# Reading an Antibody Interface, One Swap at a Time

How does an antibody hold a small protein surface that offers acid, grease and a basic, polar loop all at once? The target is a ubiquitin-like domain-containing protein from an unclassified Candidatus Micrarchaeota. Structures and outcomes alike are computed, not measured, so take every statement about binding as a prediction drawn from models.

Target sequence: MSEFNIKVTQTTSGKEIILAVEGDYSVSSVLEVLAENLHLKDRFVLATKENKILNPDMTLEEAEIKENQELLLIPDPTGG

Starting antibody, heavy and light variable domains: VH: EVQLQQSGAELVKPGASVKLSCTASGFPLNKKFIHWVKQRPEQGLEWIGRILKAIGDIKYDPKFQGKATITADTSSNAAYLQLSSLTSEDTAVYFCARLYNDDVYWGQGTLVTVSS VL: DIVLTQSPASLAVSLGQRATISCRASESLYDDDDDYLHWYQQKPGQPPKLLIYRASNLQSGIPTRFSGSGSRTDFTLTINPVEADDVATYYCQQSVDSLYAFGGGTKLEIK

Here is the predicted structure of the unmutated complex.
Amino acid sequence: MSEFNIKVTQTTSGKEIILAVEGDYSVSSVLEVLAENLHLKDRFVLATKENKILNPDMTLEEAEIKENQELLLIPDPTGG
Amino acid sequence: EVQLQQSGAELVKPGASVKLSCTASGFPLNKKFIHWVKQRPEQGLEWIGRILKAIGDIKYDPKFQGKATITADTSSNAAYLQLSSLTSEDTAVYFCARLYNDDVYWGQGTLVTVSS
Amino acid sequence: DIVLTQSPASLAVSLGQRATISCRASESLYDDDDDYLHWYQQKPGQPPKLLIYRASNLQSGIPTRFSGSGSRTDFTLTINPVEADDVATYYCQQSVDSLYAFGGGTKLEIK
């Protein structure tokens, strides 16, 4: 898997982070890295700009996430 | 329920190496940061380092660079701490732990005794 | 590397009285409206037990007589009233930086 960048915007703060990722990373692992880097306090999900929530068990490749894609980090709407 | 189960006590000689295991149940270990912590007899807690196996992210406290090696294995759902070139200073209880805000779980600890 | 300095190293408190434990950080632990300083209790032969996370949040299942306060570099764990079950060593820990650190510990005894 080759490394590529994605851009993640935390909607609650407007903070943006660019991550170097690989297609075989899981969405949950990306969330774990974001939690550490942004000091997340609550549960969050990753979503596309079209508000499609990504399944945490899928890989980025399975979720069809591509180079330079912008993702949103939003509070978990289910509360958990 | 979430548990971290550690391997049994070790009695080892100076200069040897030892590899300690920490097996998770109730969650996939490779998808969360797992930490290792040292506690010498009647002393405080020392953070050794941590791993996120799914992305190969490993960090160590500078004091443990060259002493400790942290690995993990997805198929066994376990993390490992290897200690090299053991001295009496390495005699301690070693904990694995999940440490993130209120999401906190500790293993029971593994005693390593380095004795000639 | 962030250094956490706890004081006192030990204290003795009468049952029913207040115990106050200090943790001072070499750098600010503040980020995004919170302080990433946590408090643990440890009894002999046991792993540490989380009491307080992010300076002032009480962990589920911990009695309300435990409380945390402070911000930036100066933090306090308060036990009021002290009970016999509180005989233990208490540690602060920071997670604002990815290289975590623990304080040196404070041993609480009943006098």

Residues are numbered sequentially along each chain. On the target, a helix presents acidic E32 and E36 beside small or greasy V30, V33 and A35. Nearby loops add Y25 and S26, then H39, L40 and K41. The binder must answer the acids with positive charge, cover the grease, and satisfy the polar loops. The starting antibody is our first template, and each mutant is compared with the template of the moment.

## 1. Heavy-chain I55S

Q: Imagine a version of this binder that differs from the template only by heavy-chain I55S. How does its affinity for the target compare?

A: Much lower affinity, by prediction. The template stands. In it, I55 in CDR-H2 packs against the target's Y25 and V33. With S55, the model finds no arrangement it can trust, so there are no new contacts to read. A likely reason is that serine is too small and polar to replace isoleucine's greasy contact.

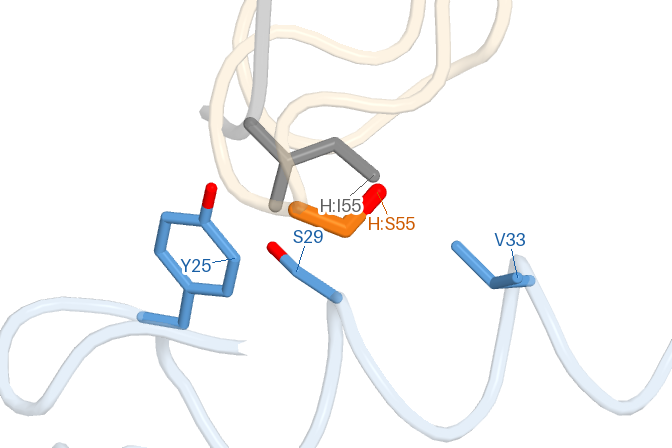
Heavy-chain I55S, with the old side chain in gray, the new one in orange and target residues Y25, S29 and V33 in blue. The close-ups each come from a single predicted structure, whose polar contacts are dashed; the text counts only contacts that most of the models share.

## 2. Light-chain Y36D

Q: Characterise the predicted binding outcome of light-chain Y36D.

A: Impaired binding, so the template is kept. Y36, in CDR-L1, packs on the target's H39 and uses its side chain to hydrogen-bond that residue's backbone. The D36 mutant gives no dependable pose. Aspartate has no aromatic ring, and losing that packing surface probably hurts.

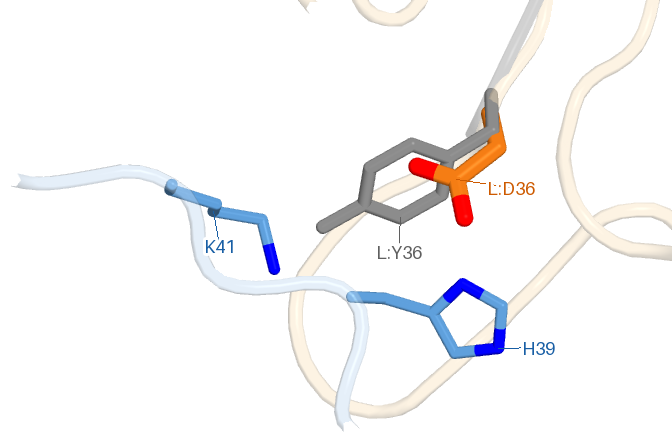
Light-chain Y36D beside target residues H39 and K41.

## 3. Heavy-chain K32Y

Q: What is the expected affinity change for the heavy-chain K32Y mutant?

A: A large decrease, and the template does not change. K32 sits in CDR-H1 and only just reaches the target's E32. Once it becomes Y32, the predicted complex is too uncertain to interpret. The swap removes a positive charge near an acid, which may matter even where contact is slight.

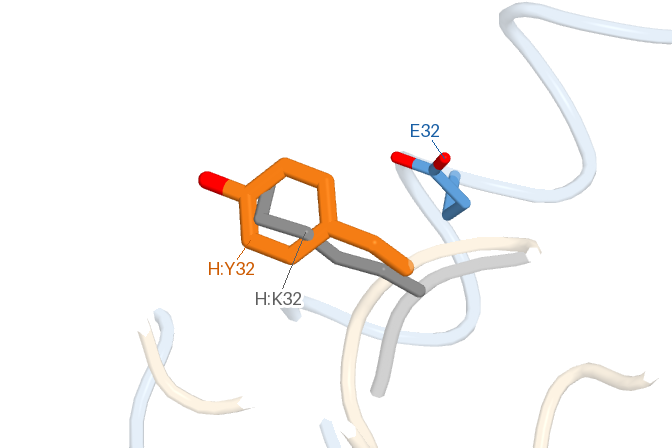
Heavy-chain K32Y near target residue E32.

## 4. Heavy-chain R50E

Q: Suppose the template changes only by heavy-chain R50E. Does the mutant hold the target more or less tightly?

A: Less tightly, the model predicts, and the swap is dropped. R50, in CDR-H2, forms a salt bridge with the target's E36. E50 yields no reliable pose. The plain inference is charge: attraction between opposites gives way to two acids that repel.

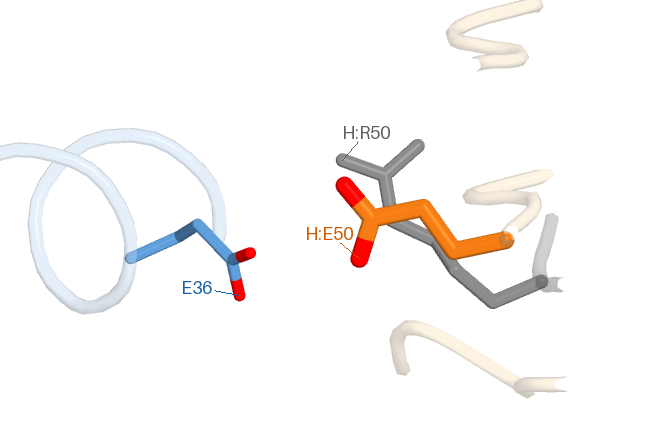
Heavy-chain R50E facing target residue E36.

## 5. Heavy-chain Y100N

Q: How would you characterise binding after heavy-chain Y100N?

A: As impaired, by prediction; the template remains. Y100, in CDR-H3, packs on the target's A35, and its side chain hydrogen-bonds the backbones of A35 and L40. N100 keeps none of this and merely comes near E32. Around it, heavy-chain K32 gains a salt bridge with E32, while F33 loses its backbone hydrogen bond and R98 its salt bridge to that same acid. Asparagine probably offers too little surface to replace the tyrosine.

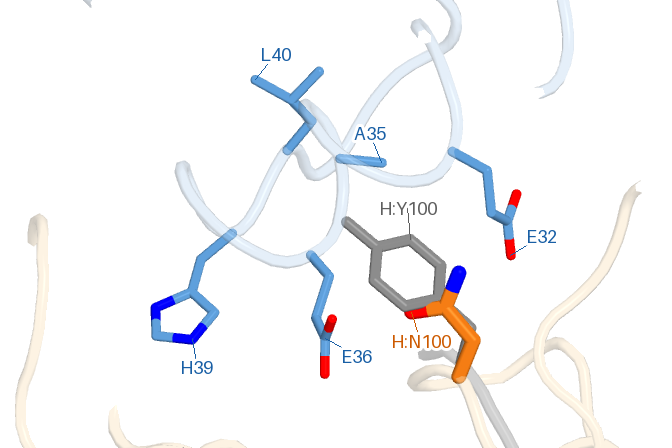
Heavy-chain Y100N among target residues E32, A35, E36, H39 and L40.

## 6. Heavy-chain L52Y

Q: What affinity change is expected from heavy-chain L52Y?

A: A decrease, so the template carries on. L52, in CDR-H2, packs on the target's E32; Y52 packs on V33 instead, and the whole pose shifts. Heavy-chain R98 trades its salt bridge with E32 for one with E36, Y100 now packs on E36, and light-chain S95 gains a backbone hydrogen bond to H39. In exchange, heavy-chain F33 loses both its backbone hydrogen bond to E32 and its packing there. Tyrosine's extra bulk may be what disturbs the fit.

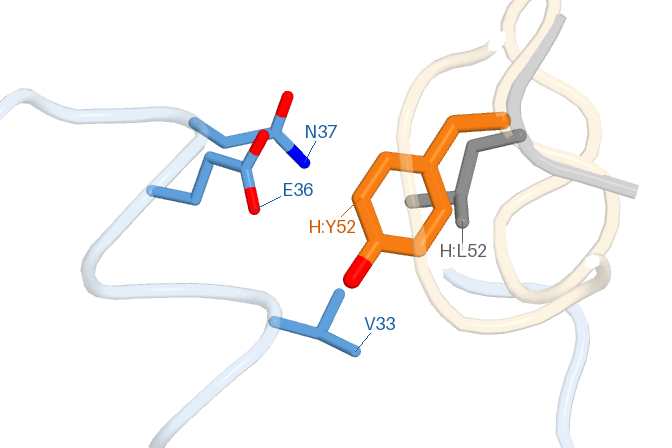
Heavy-chain L52Y, with the old binder laid onto the new pose, near target residues V33, E36 and N37.

## 7. Heavy-chain A54S / light-chain V96L

Q: Now two swaps arrive together, heavy-chain A54S and light-chain V96L. How does this mutant's affinity compare with the template's?

A: Higher affinity is predicted, and the double mutant becomes the new template. In CDR-H2, A54 lies only at the edge of the target's Y25 and S29, whereas S54 hydrogen-bonds S29. In CDR-L3, L96 keeps V96's backbone hydrogen bond to H39 and adds packing on it. Light-chain D31 also gains a salt bridge with the target's K15. Polar serine and larger leucine could each plausibly help, but nothing here separates their shares.

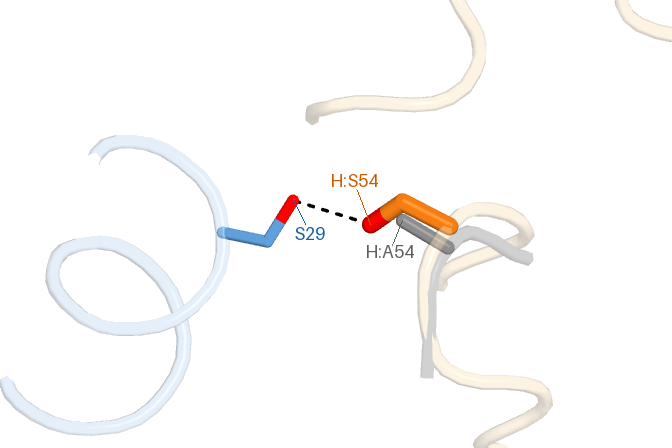
Heavy-chain A54S next to target residue S29.

## 8. Heavy-chain K31E

Q: Characterise the predicted outcome of heavy-chain K31E, a full reversal of charge.

A: Improved binding, and E31 joins the template. K31, in CDR-H1, makes a salt bridge with the target's D57. E31 gives that up and hydrogen-bonds the target's S26. One polar contact replaces another, and the contacts alone do not explain why the exchange should pay.

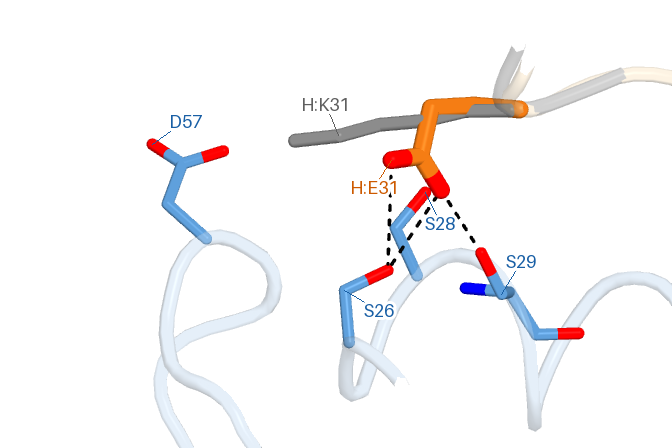
Heavy-chain K31E near target residues S26, S28, S29 and D57.

## 9. Heavy-chain Y100F

Q: What affinity change do we expect from heavy-chain Y100F, which removes just a hydroxyl?

A: None to speak of, by prediction, and the template stays as it is. Y100 packs on the target's A35 and L40 and hydrogen-bonds both backbones. F100 loses the hydrogen bonds and the packing on L40 but still packs on A35. Set beside the weaker Y100N, this suggests that the aromatic ring counts for more than the hydroxyl.

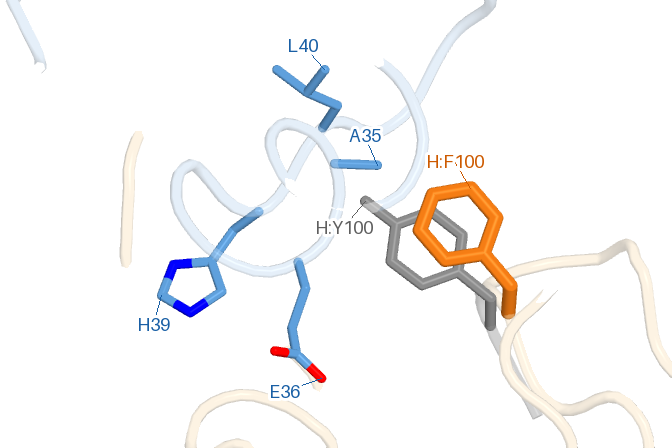
Heavy-chain Y100F among target residues A35, E36, H39 and L40.

## 10. Heavy-chain N101F

Q: Picture the template altered only by heavy-chain N101F. Is its affinity higher, lower or comparable?

A: Far lower, the prediction says, and the template is unchanged. In CDR-H3, N101 uses its side chain to hydrogen-bond the backbone of the target's L40. F101 cannot do that, though it packs on H39, L40 and K41. More packing does not mean better binding here; the lost polar contact, or phenylalanine's bulk, may be to blame.

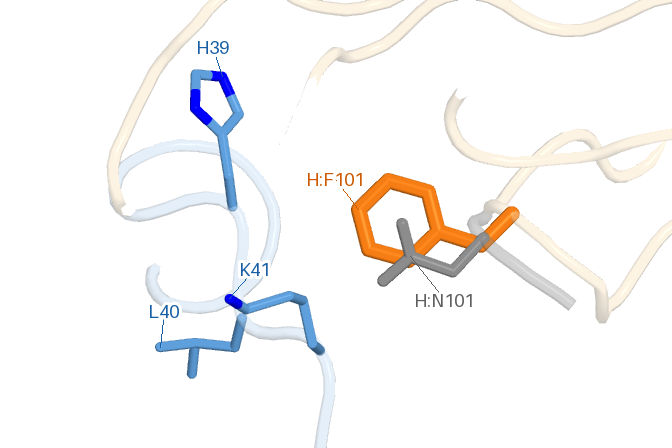
Heavy-chain N101F against target residues H39, L40 and K41.

## 11. Heavy-chain F33G

Q: How does binding fare with heavy-chain F33G?

A: It is badly impaired in the prediction, and the template keeps F33. This CDR-H1 residue packs on the target's E32 and E36, and its backbone hydrogen-bonds E32. For G33 no pose can be relied upon. Glycine has no side chain to pack with, which is the likely core of the problem.

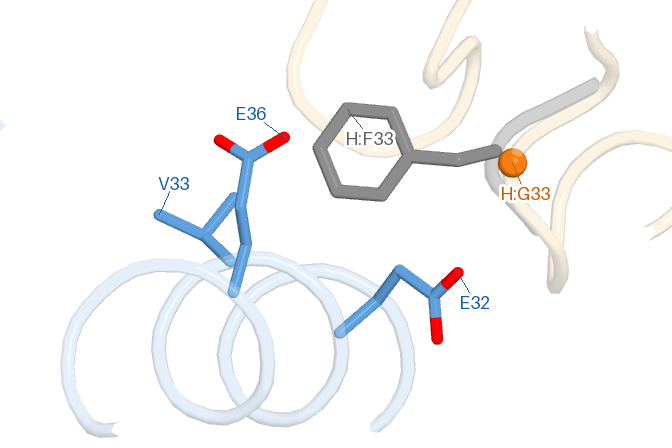
Heavy-chain F33G, laid onto the earlier design's pose, near target residues E32, V33 and E36.

## 12. Light-chain L96R

Q: What is the expected affinity change for light-chain L96R?

A: A decrease, leaving the template in place. R96 keeps both of L96's contacts with the target's H39, the backbone hydrogen bond and the packing. Elsewhere, light-chain D31 loses its salt bridge with K15. The contacts at position 96 itself do not explain the drop.

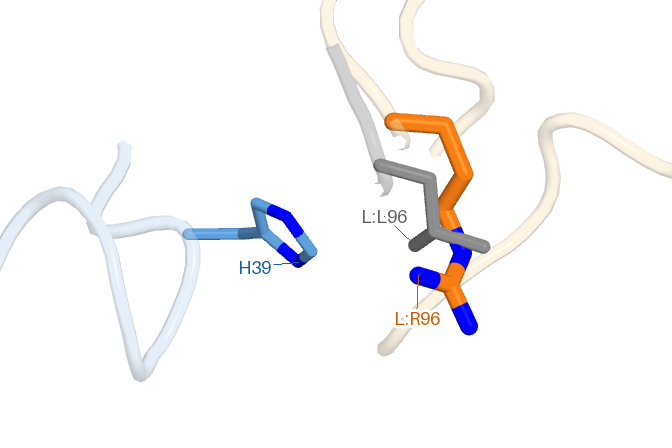
Light-chain L96R beside target residue H39.

## 13. Heavy-chain Y100N / light-chain L96Y

Q: Heavy-chain Y100N returns, this time joined by light-chain L96Y. How does the pair's affinity compare with the template's?

A: Much lower, by prediction, so neither swap is carried forward. N100 has no lasting contact with the target, while Y96 retains the backbone hydrogen bond and packing on H39. As with Y100N alone, heavy-chain K32 gains a salt bridge with E32, and F33 and R98 lose their polar links to it. The loss of the tyrosine ring at 100 likely contributes, but the effect of L96Y is not isolated.

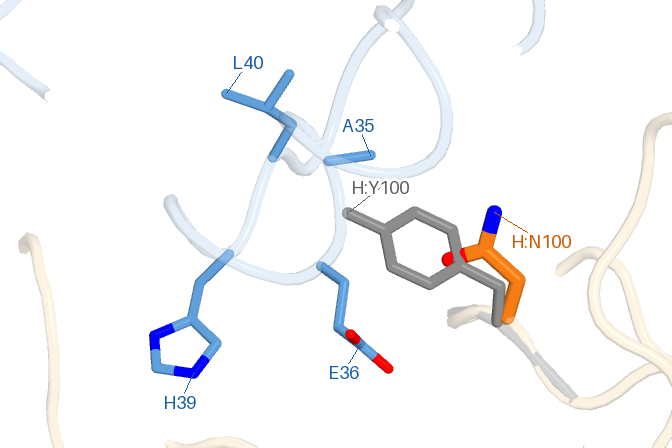
Heavy-chain Y100N among target residues A35, E36, H39 and L40.

## 14. Heavy-chain I55F

Q: Characterise the predicted binding of heavy-chain I55F.

A: Improved, and F55 enters the template. I55 packs on the target's Y25, S29 and V33. F55 keeps all three, adds V21 and V30, and gains a backbone hydrogen bond to Y25. Nearby, heavy-chain E31 now packs on S28, F33 on V33 and L52 on S29. There are costs: S54's hydrogen bond to S29 and light-chain D31's salt bridge with K15 both disappear. The larger greasy ring probably covers this patch more fully.

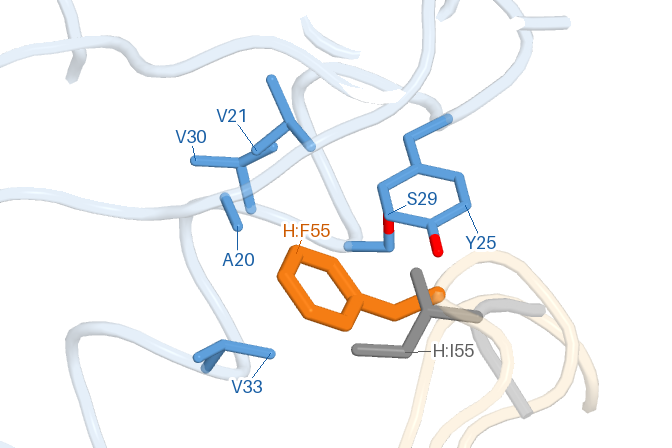
Heavy-chain I55F among target residues A20, V21, Y25, S29, V30 and V33.

## 15. Heavy-chain D102S

Q: What does heavy-chain D102S do to the expected affinity?

A: Nothing to speak of, and the template is retained. Neither D102 nor S102, in CDR-H3, keeps a steady contact with the target, which fits the flat result. Light-chain D31 regains its salt bridge with K15, yet no clear predicted benefit follows.

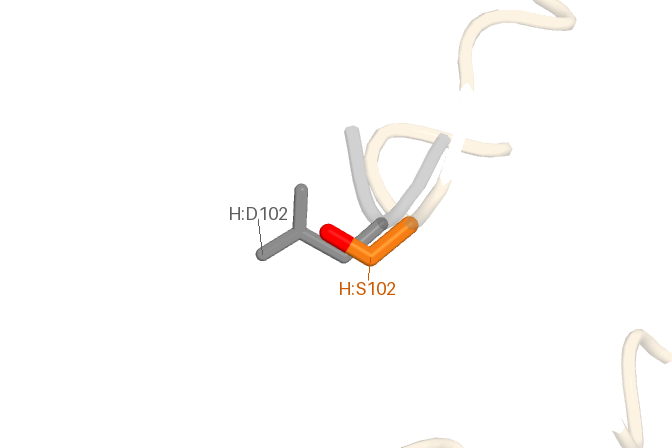
Heavy-chain D102S, with no target residue close enough to be drawn.

## The design that emerges

The overall best is the template that gained I55F. It differs from the starting antibody by heavy-chain K31E, A54S and I55F and light-chain V96L, and its predicted binding is far better than the start's.

Final antibody, heavy and light variable domains: VH: EVQLQQSGAELVKPGASVKLSCTASGFPLNEKFIHWVKQRPEQGLEWIGRILKSFGDIKYDPKFQGKATITADTSSNAAYLQLSSLTSEDTAVYFCARLYNDDVYWGQGTLVTVSS VL: DIVLTQSPASLAVSLGQRATISCRASESLYDDDDDYLHWYQQKPGQPPKLLIYRASNLQSGIPTRFSGSGSRTDFTLTINPVEADDVATYYCQQSLDSLYAFGGGTKLEIK

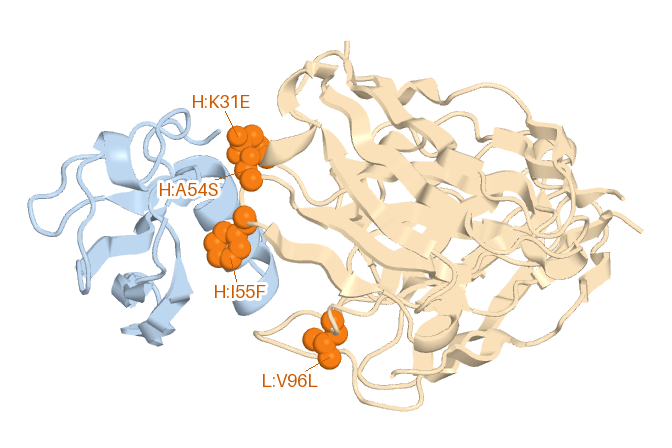
The whole final complex, with the target in pale blue, the binder in pale orange and the side chains that differ from the start as orange spheres.

## What this target wants from a binder

The predictions favor a large greasy side chain at heavy-chain 55, over the target's Y25 and V33: phenylalanine beats isoleucine, and serine fails badly. They favor keeping phenylalanine at heavy-chain 33, where glycine is very costly, and leucine at 52 rather than tyrosine.

Facing the acids E32 and E36, they favor positive charge: arginine at heavy-chain 50, not glutamate, and lysine at 32, not tyrosine. Heavy-chain 31 is different, since glutamate does better there than lysine.

Around A35 and the H39 to K41 loop, heavy-chain 100 wants an aromatic ring, with or without the hydroxyl, and 101 wants asparagine rather than bulky phenylalanine. Light-chain 36 favors tyrosine over aspartate. At light-chain 96, leucine is preferred to arginine, but its gain over valine came alongside heavy-chain A54S, so credit for either remains open. Heavy-chain 102, which touches nothing, seems free to vary, at least to serine.

Avoid placing acid opposite acid, shrinking the greasy contacts, or assuming that added packing makes up for a lost hydrogen bond.